Mutating a nanobody against archaeal ribosomal protein eL8

A tyrosine on an exposed strand, flanked by helices rich in charged side chains, marks this site on the target, an archaeal protein with a ribosomal eL8/eL30/eS12/Gadd45 domain. Nothing here is measured in a lab: every structure and every outcome is a computer prediction.

Target sequence: MSKLIAKIVRNAMASNSCRIGSREVLKDINSAKLIICSRSVSRDVVERLRSNGNSSAYIYTIDKNSMELGRLCGKPFRISIISVMDVSKEDLDALIAEAKTEGSKEGGAFINQ

Starting nanobody: QVQLQESGGGLVQAGGSLRLSCAASGTIVSRNLMGWYRQAPGKQREWVAGITGSGSLFYADFVKGRFTISRDNAKNTVFLQMNSLKPEDTAVYYCNRDGNINLMSTDPWGKGTQVTVSS

Co-folded model of the target and the binder:
Amino acid sequence: MSKLIAKIVRNAMASNSCRIGSREVLKDINSAKLIICSRSVSRDVVERLRSNGNSSAYIYTIDKNSMELGRLCGKPFRISIISVMDVSKEDLDALIAEAKTEGSKEGGAFINQ
Amino acid sequence: QVQLQESGGGLVQAGGSLRLSCAASGTIVSRNLMGWYRQAPGKQREWVAGITGSGSLFYADFVKGRFTISRDNAKNTVFLQMNSLKPEDTAVYYCNRDGNINLMSTDPWGKGTQVTVSS
Repeated sequence: MSKLIAKIVRNAMASNSCRIGSREVLKDINSAKLIICSRSVSRDVVERLRSNGNSSAYIYTIDKNSMELGRLCGKPFRISIISVMDVSKEDLDALIAEAKTEGSKEGGAFINQ
Repeated sequence: QVQLQESGGGLVQAGGSLRLSCAASGTIVSRNLMGWYRQAPGKQREWVAGITGSGSLFYADFVKGRFTISRDNAKNTVFLQMNSLKPEDTAVYYCNRDGNINLMSTDPWGKGTQVTVSS
């Protein structure tokens, strides 16, 4: 799991700058800068998030199930989708660079051929 | 429906240059993470370069310094300027819109454009 993803999630939880669950994520999707999905989220759901015409949020799928994502967020319950409103361009660019280079196992784990 | 049309490939001698184009429809290139990929015979398709909606540029280690990704928002087109070409750059080059930043897109691939670099 990327240490940068963990940093982004923990900062967003600490500052209350996130939304949890597909309903809340979609409700405020135009304010989101990054959407994080667990491994279990279907490709159809990801594509619906991507196809929202006014959203420019990037989508990142972690190689973790919903229980593990919940633990990352510091919660005792499952979380399948979280959106982040407050993340710097620098952190987003670093996450993209990490995902596109070798060495990120999360970047390769969910490839649908 | 997203459609991507690559062009600009050809035969060039080592050390030469080519400029690839990717004309997009059904999506707005300035709102997406757009990427160039390549596939040589017998190898897996590999990422080459990317440009974000905000204009940030990213390159694979093997092409850094020789290739430049850019876009023309009015034409909804992404470019790859390829300089100092080497025989190992020989491949079919594709563009695509990334669906996720860390997963390959589900959008259909275009036909690509062949780049052949002779020694």

Numbering runs sequentially along each chain, without an antibody scheme. At the start, the binder's CDR3 lies along that strand, where its Ile101 pairs backbone to backbone with target Ile59 and nestles among target Tyr58, Tyr60, Leu95 and Ile96. From CDR2, binder Ser56 and Phe58 meet the helix bearing target Asp93. Each mutant is made from the best design so far and compared with it. Mutations come in groups, so their separate effects can only be inferred.

G99Y+N102Y+M104T, all in CDR3, ranks lower than the starting design. Binder Tyr99 gains packing on target Arg50 and a backbone hydrogen bond with Ile59, while binder Tyr102 trades a hydrogen bond to target Thr61 for broader packing. However, binder Thr104 loses methionine's contact with target Ile111, and binder Ile101 leaves target Leu95. These losses may outweigh the new aromatic surface.

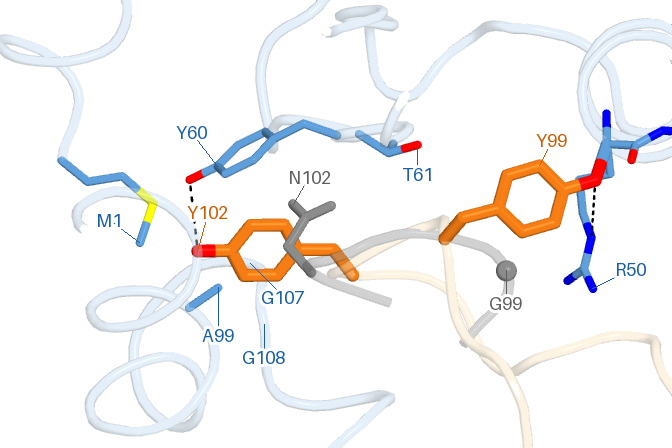
N102Y and G99Y near target Arg50, Tyr60 and Thr61, with old side chains gray, new ones orange and target residues blue. The close-ups each come from a single predicted structure, whose polar contacts are dashed; the description keeps to bonds found in a majority of the models.

N102Y+T106Q is a far poorer predicted binder. Binder Asn102 normally lies against target Tyr60 and hydrogen-bonds to the Thr61 backbone, whereas binder Thr106 only grazes target Arg43 and Glu47. The mutant cannot be placed reliably, so loss of the asparagine's bond is only a possible cause.

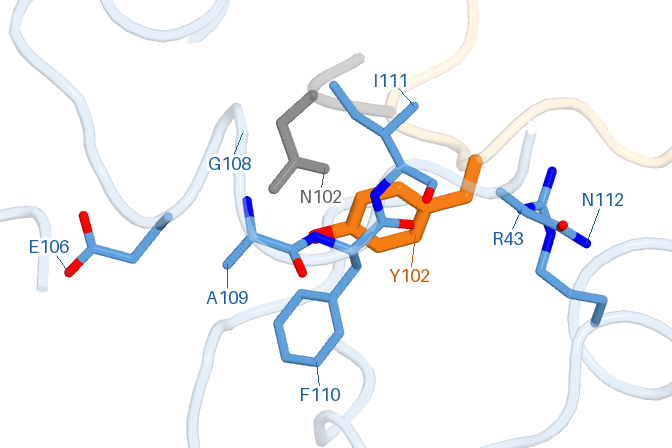
N102Y laid onto the earlier pose, near target Arg43, Phe110 and Ile111.

N100M+L103F is predicted to destabilize the complex greatly. Both original CDR3 residues meet target Thr61, Asn100 by a hydrogen bond and Leu103 by packing. No dependable arrangement emerges for the mutant, but two bulkier, nonpolar side chains could sacrifice that bond and crowd the strand.

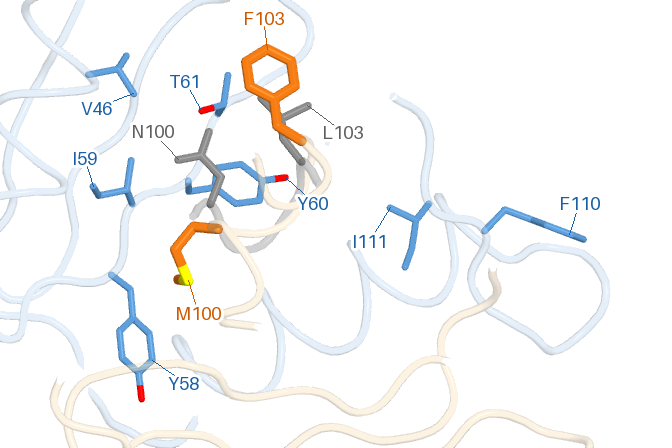
N100M and L103F beside target Ile59, Thr61 and Ile111.

With L33F+L103D, the nanobody is predicted to bind more weakly. In CDR1, Phe33 keeps leucine's contacts with target Tyr58 and Ile96 and also reaches Lys100. In CDR3, Asp103 lets go of target Thr61, and as the binder shifts its Met104 leaves target Ile111. A short, charged side chain may be a poor substitute for leucine's packing.

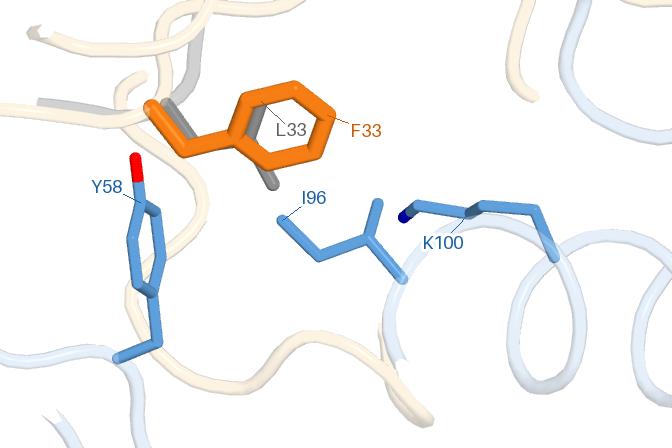
L33F among target Tyr58, Ile96 and Lys100.

F58G+N102Y ranks far lower, and its position on the target is uncertain. Binder Phe58 ordinarily covers target Asp93, Ile96 and Ala97, a helical surface that glycine has no side chain to fill. Binder Asn102 also loses its hydrogen-bonding amide again, so either mutation could be responsible.

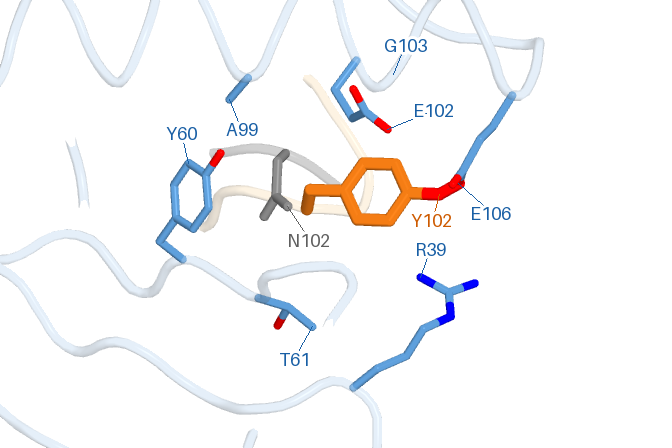
N102Y near target Tyr60, Thr61 and Ala99.

D98L+G99K+N100G is predicted to bind much more weakly. It removes binder Asp98's salt bridge with target Lys100 and binder Asn100's hydrogen bond to target Thr61, and puts a lysine where glycine skimmed target Arg50. Lost polar pairs and charge repulsion are plausible causes, though there is no trustworthy structure to check.

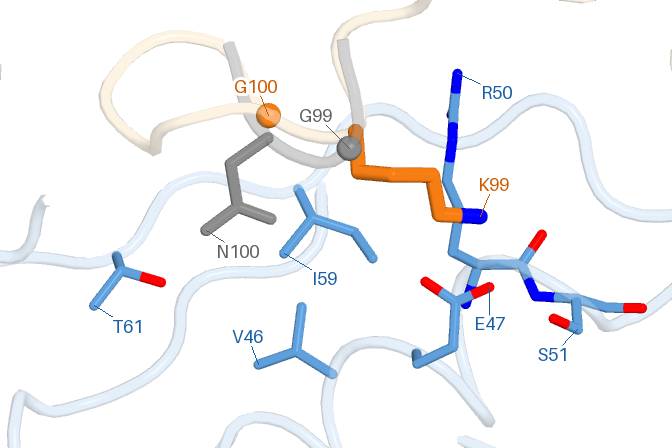
G99K and N100G laid onto the earlier pose, near target Arg50, Ile59 and Thr61.

L103Q+M104P is predicted to stabilize the complex, and both mutations are carried forward. Binder Gln103 still rests on target Thr61, so a long polar side chain can supply this contact. Binder Pro104 gives up methionine's packing on target Ile111, but its backbone hydrogen-bonds to target Arg43, and binder Thr106 gains a bond to target Arg50. Proline restricts backbone motion and may hold the loop in a shape suited to these arginines.

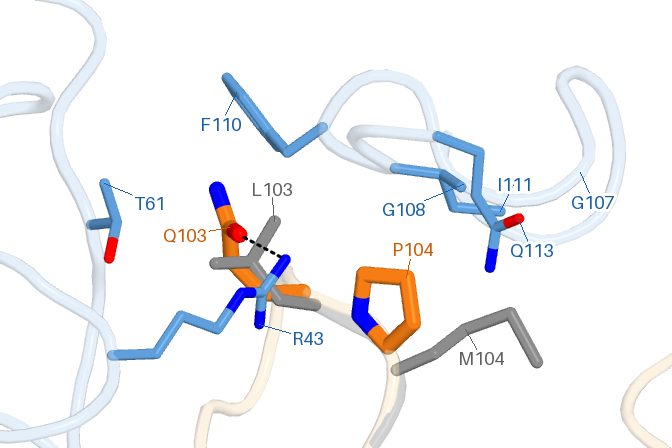
L103Q and M104P with target Arg43, Thr61 and Ile111.

N100K+I101W ranks far below the best design so far and finds no convincing fit. Binder Ile101 occupies the hydrophobic patch of target Tyr58, Tyr60, Leu95 and Ile96, where tryptophan may be too large. The lysine also replaces binder Asn100, a hydrogen-bond partner of target Thr61.

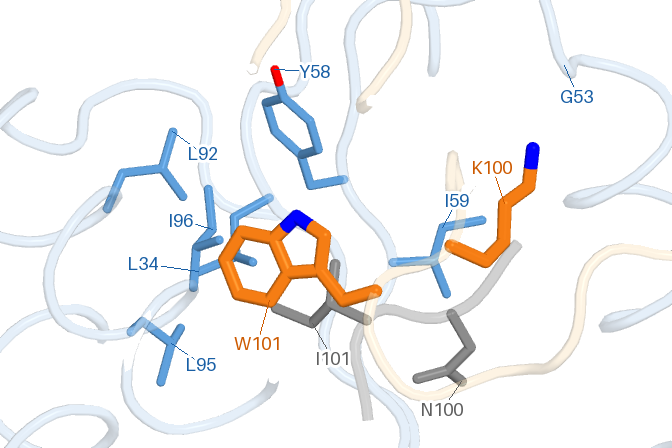
I101W and N100K near target Tyr58, Ile59, Leu95 and Ile96.

R31K+F58Y makes a much poorer predicted binder. Binder Arg31, which by now hydrogen-bonds to target Asn54, becomes a lysine with no lasting partner. Binder Tyr58 retains target Ala97 but loses Asp93 and Ile96, perhaps because its hydroxyl displaces the ring. Even conservative substitutions can strip away contacts.

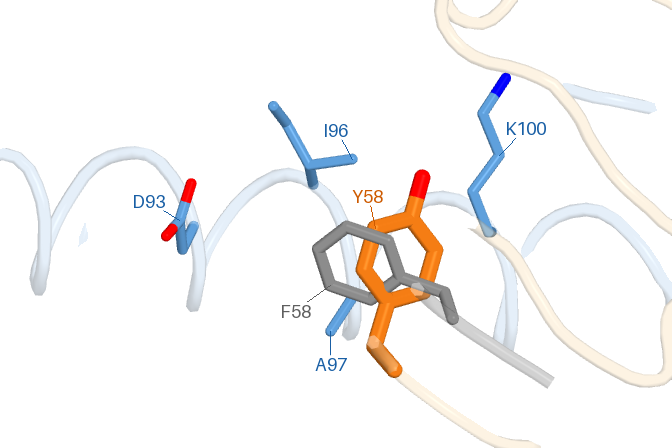
F58Y beside target Asp93, Ile96 and Ala97.

R31S+G99N ranks higher and becomes the best design so far. Binder Ser31 gives up the bond to target Asn54 and only brushes target Ser56. Binder Asn99, however, does much that glycine did not: it hydrogen-bonds to the backbone of target Ser56 and Ala57, lies against Tyr58 and pairs with the Ile59 backbone. This closer attachment to the strand may compensate for the hydrogen bonds that binder Gly53 and Asn100 lose as the nanobody moves.

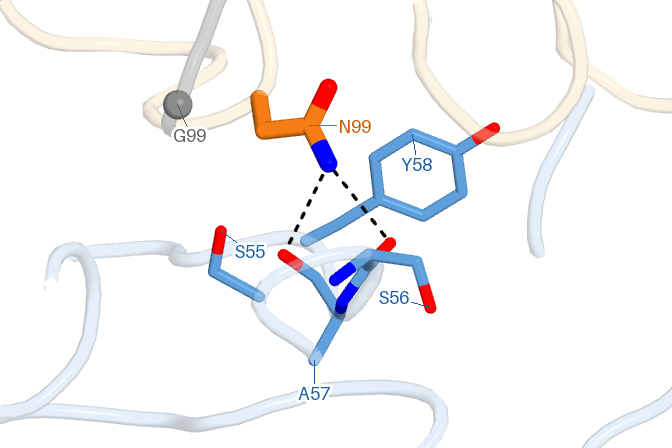
G99N with target Ser56, Ala57 and Tyr58, the old binder laid onto the new pose.

I101K+P104H is predicted to destabilize the complex severely, leaving its geometry unresolved. Lysine would bring a charge into the hydrophobic patch around target Leu95 and Ile96, which is usually costly. Histidine removes the rigid ring of binder Pro104, which at this stage leans on target Gln113.

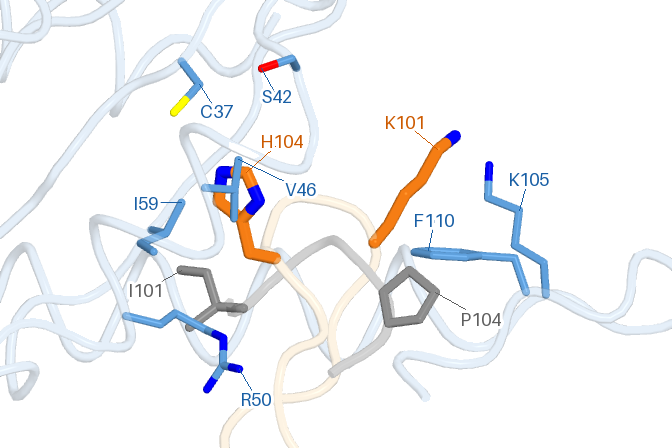
I101K and P104H laid onto the earlier pose, near target Val46, Arg50 and Ile59.

For S56Y+T106S, predicted binding is far weaker. Binder Ser56 hydrogen-bonds to target Lys89 and Asp93, whereas tyrosine instead packs against Asp93 and Ala97. Binder Ser106 loses threonine's bond to target Arg50. Although binder Thr52 and Ser54 pick up bonds to target Asp93, these apparently do not make up for the original polar contacts.

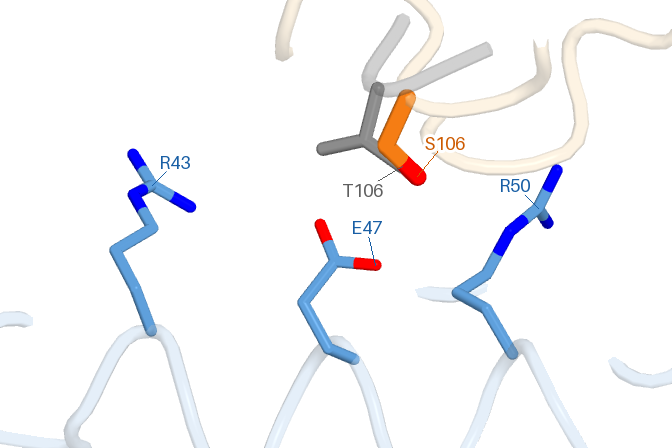
T106S near target Arg43, Glu47 and Arg50.

L33K+D107Y ranks much lower, with no reliable placement. Binder Leu33 covers target Tyr58 and Ile96, and binder Asp107 currently forms a salt bridge with target Arg50. The mutant offers a charge to a nonpolar surface and withdraws one from a charged partner, and both changes probably hurt.

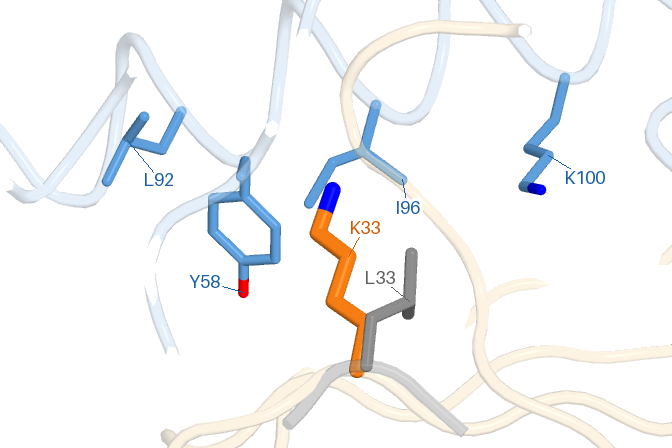
L33K laid onto the earlier pose, near target Tyr58, Ile96 and Lys100.

R97F+N99T is a poorer predicted binder. Replacing binder Arg97 removes a positive charge near target Arg50, but also a hydrogen bond to target Ser55. Binder Thr99 keeps the backbone pairing with target Ile59 and engages Arg50, yet loses asparagine's contacts with target Ser56, Ala57 and Tyr58. Binder Thr106 also loses its bond to that arginine, so any relief from repulsion seems outweighed.

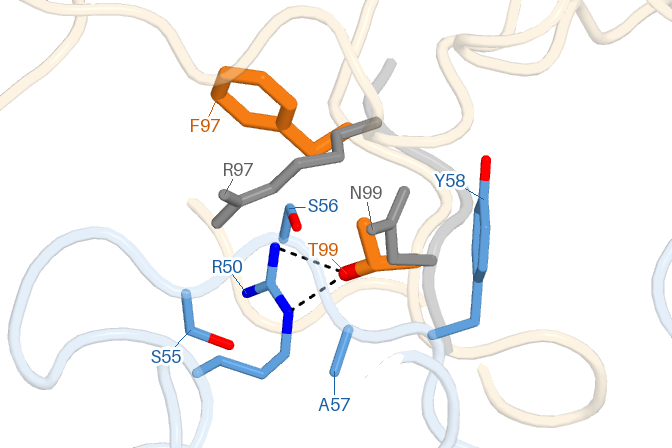
N99T and R97F with target Arg50, Ser55 and Ala57.

L33P+N99F+I101L is predicted to bind more tightly, and all three mutations are kept. Binder Phe99 exchanges asparagine's side-chain bonds for packing on target Arg50 and Ile59, while binder Leu101 holds the hydrophobic patch and adds packing on Ile59. Both preserve their backbone pairing. Binder Pro33 stays on target Tyr58 and trades Ile96 for Ser56. As the nanobody resettles, its Thr27 and Asn32 hydrogen-bond to the backbone of target Gly53, and Asn32 also to target Arg50. The gain may therefore come from CDR1 as well as CDR3.

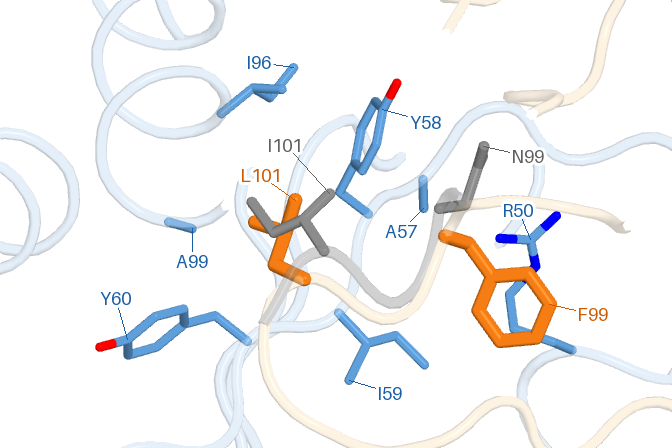
I101L and N99F among target Arg50, Tyr58, Ile59 and Tyr60.

I51V+F58L+F99D ranks lower. Binder position 51 hardly meets the target in either form. Binder Leu58 keeps only target Ile96 of phenylalanine's partners, and binder Asp99 replaces packing on target Arg50 and Ile59 with a salt bridge to Arg50. The shifted binder gains other polar contacts through CDR3 but loses some through CDR1. Charge pairing apparently fails to repay the loss of both rings.

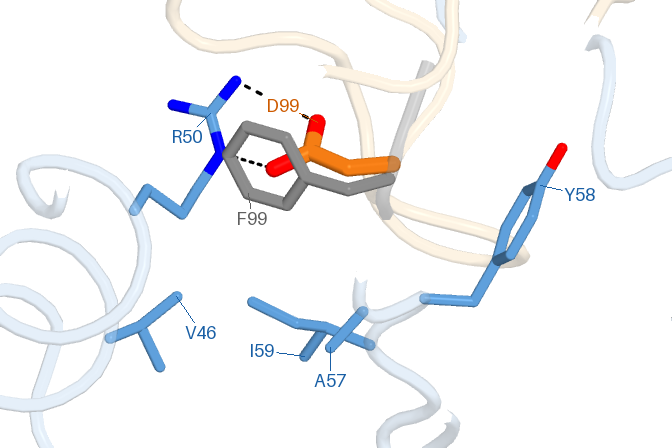
F99D beside target Arg50 and Ile59.

P33S+S56T+L101F is predicted to bind far more weakly, and no clear binding mode emerges. Phenylalanine at binder position 101 may overfill the patch by target Tyr58 and Tyr60, as suspected for tryptophan. Losing binder Pro33's packing, or disturbing binder Ser56's bonds to target Lys89 and Asp93, could also contribute.

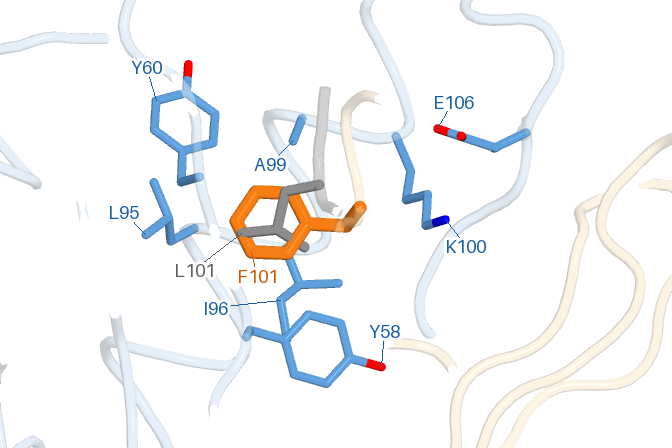
L101F among target Tyr58, Tyr60, Leu95 and Ile96.

With S56K+F58H+R97E, the complex is predicted to be much less stable, and its arrangement is in doubt. The new lysine would sit near target Lys89, and histidine would offer target Ile96 a more polar ring. Glutamate might be expected to suit target Arg50, but any such benefit is hidden in this combination.

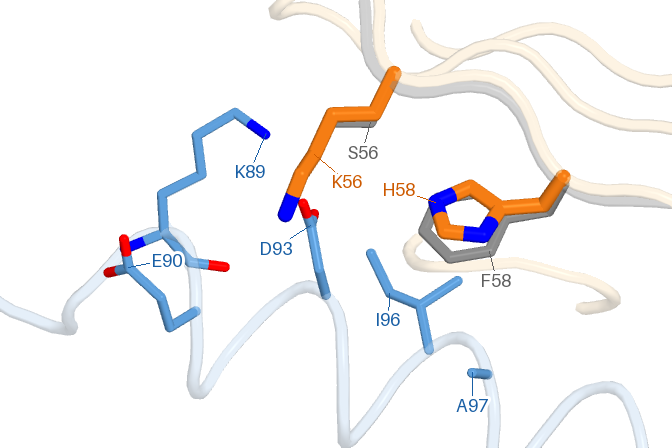
F58H and S56K laid onto the earlier pose, near target Lys89, Asp93 and Ile96.

P33L+F99A+L101I ranks far lower. Binder Ala99 scarcely reaches target Arg50 and no longer pairs with target Ile59. The restored binder Ile101 still fills its patch, but the nanobody shifts, its Leu33 makes only glancing contacts, and its Thr27 and Asn32 lose their hydrogen bonds. This suggests that the fit of CDR1 and that of CDR3 depend on each other.

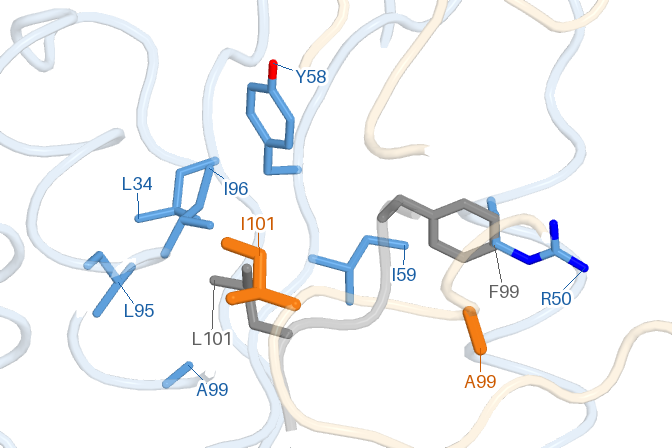
L101I and F99A near target Arg50, Tyr58 and Ile59.

The best design overall carries R31S+L33P+G99F+I101L+L103Q+M104P. It ranks far higher than the start, and its interface is predicted with confidence.

Final nanobody: QVQLQESGGGLVQAGGSLRLSCAASGTIVSSNPMGWYRQAPGKQREWVAGITGSGSLFYADFVKGRFTISRDNAKNTVFLQMNSLKPEDTAVYYCNRDFNLNQPSTDPWGKGTQVTVSS

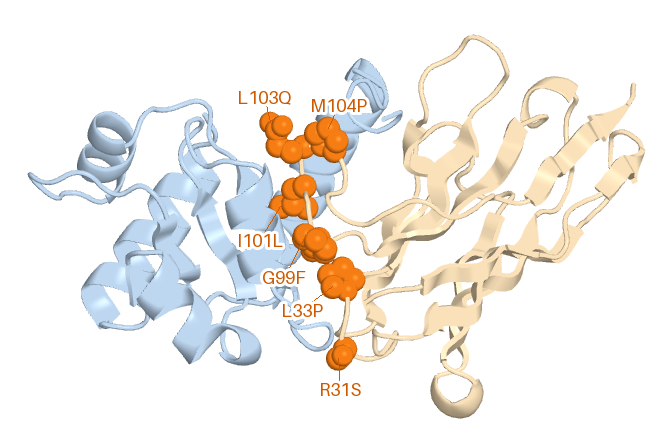
The whole final complex, with the target pale blue, the binder pale orange and side chains that differ from the start as orange spheres.

The predictions favor a CDR3 that pairs with the backbone of target Ile59 through binder positions 99 and 101. Position 101 suits a branched hydrophobic side chain, leucine or isoleucine, against target Tyr58, Tyr60, Leu95 and Ile96. Position 99 does well with phenylalanine on target Arg50 or asparagine bonding to the target backbone, although context matters, since the mutant with tyrosine there ranks lower. Around this core, the favored binder keeps Asp98 for target Lys100, Asn102 and Gln103 for target Thr61, and Pro104 with its backbone bonded to target Arg43.

Outside CDR3, the predictions favor binder Phe58 on the helix at target Ile96, a small polar Ser56 for target Lys89 and Asp93, and Pro33 against target Tyr58, with binder Thr27 and Asn32 reaching target Gly53. Although no mutation is tested alone, the computed outcomes argue against a charge or aromatic ring at binder position 101, tyrosine at 102, larger residues at 56, and any of the tested replacements for binder Phe58.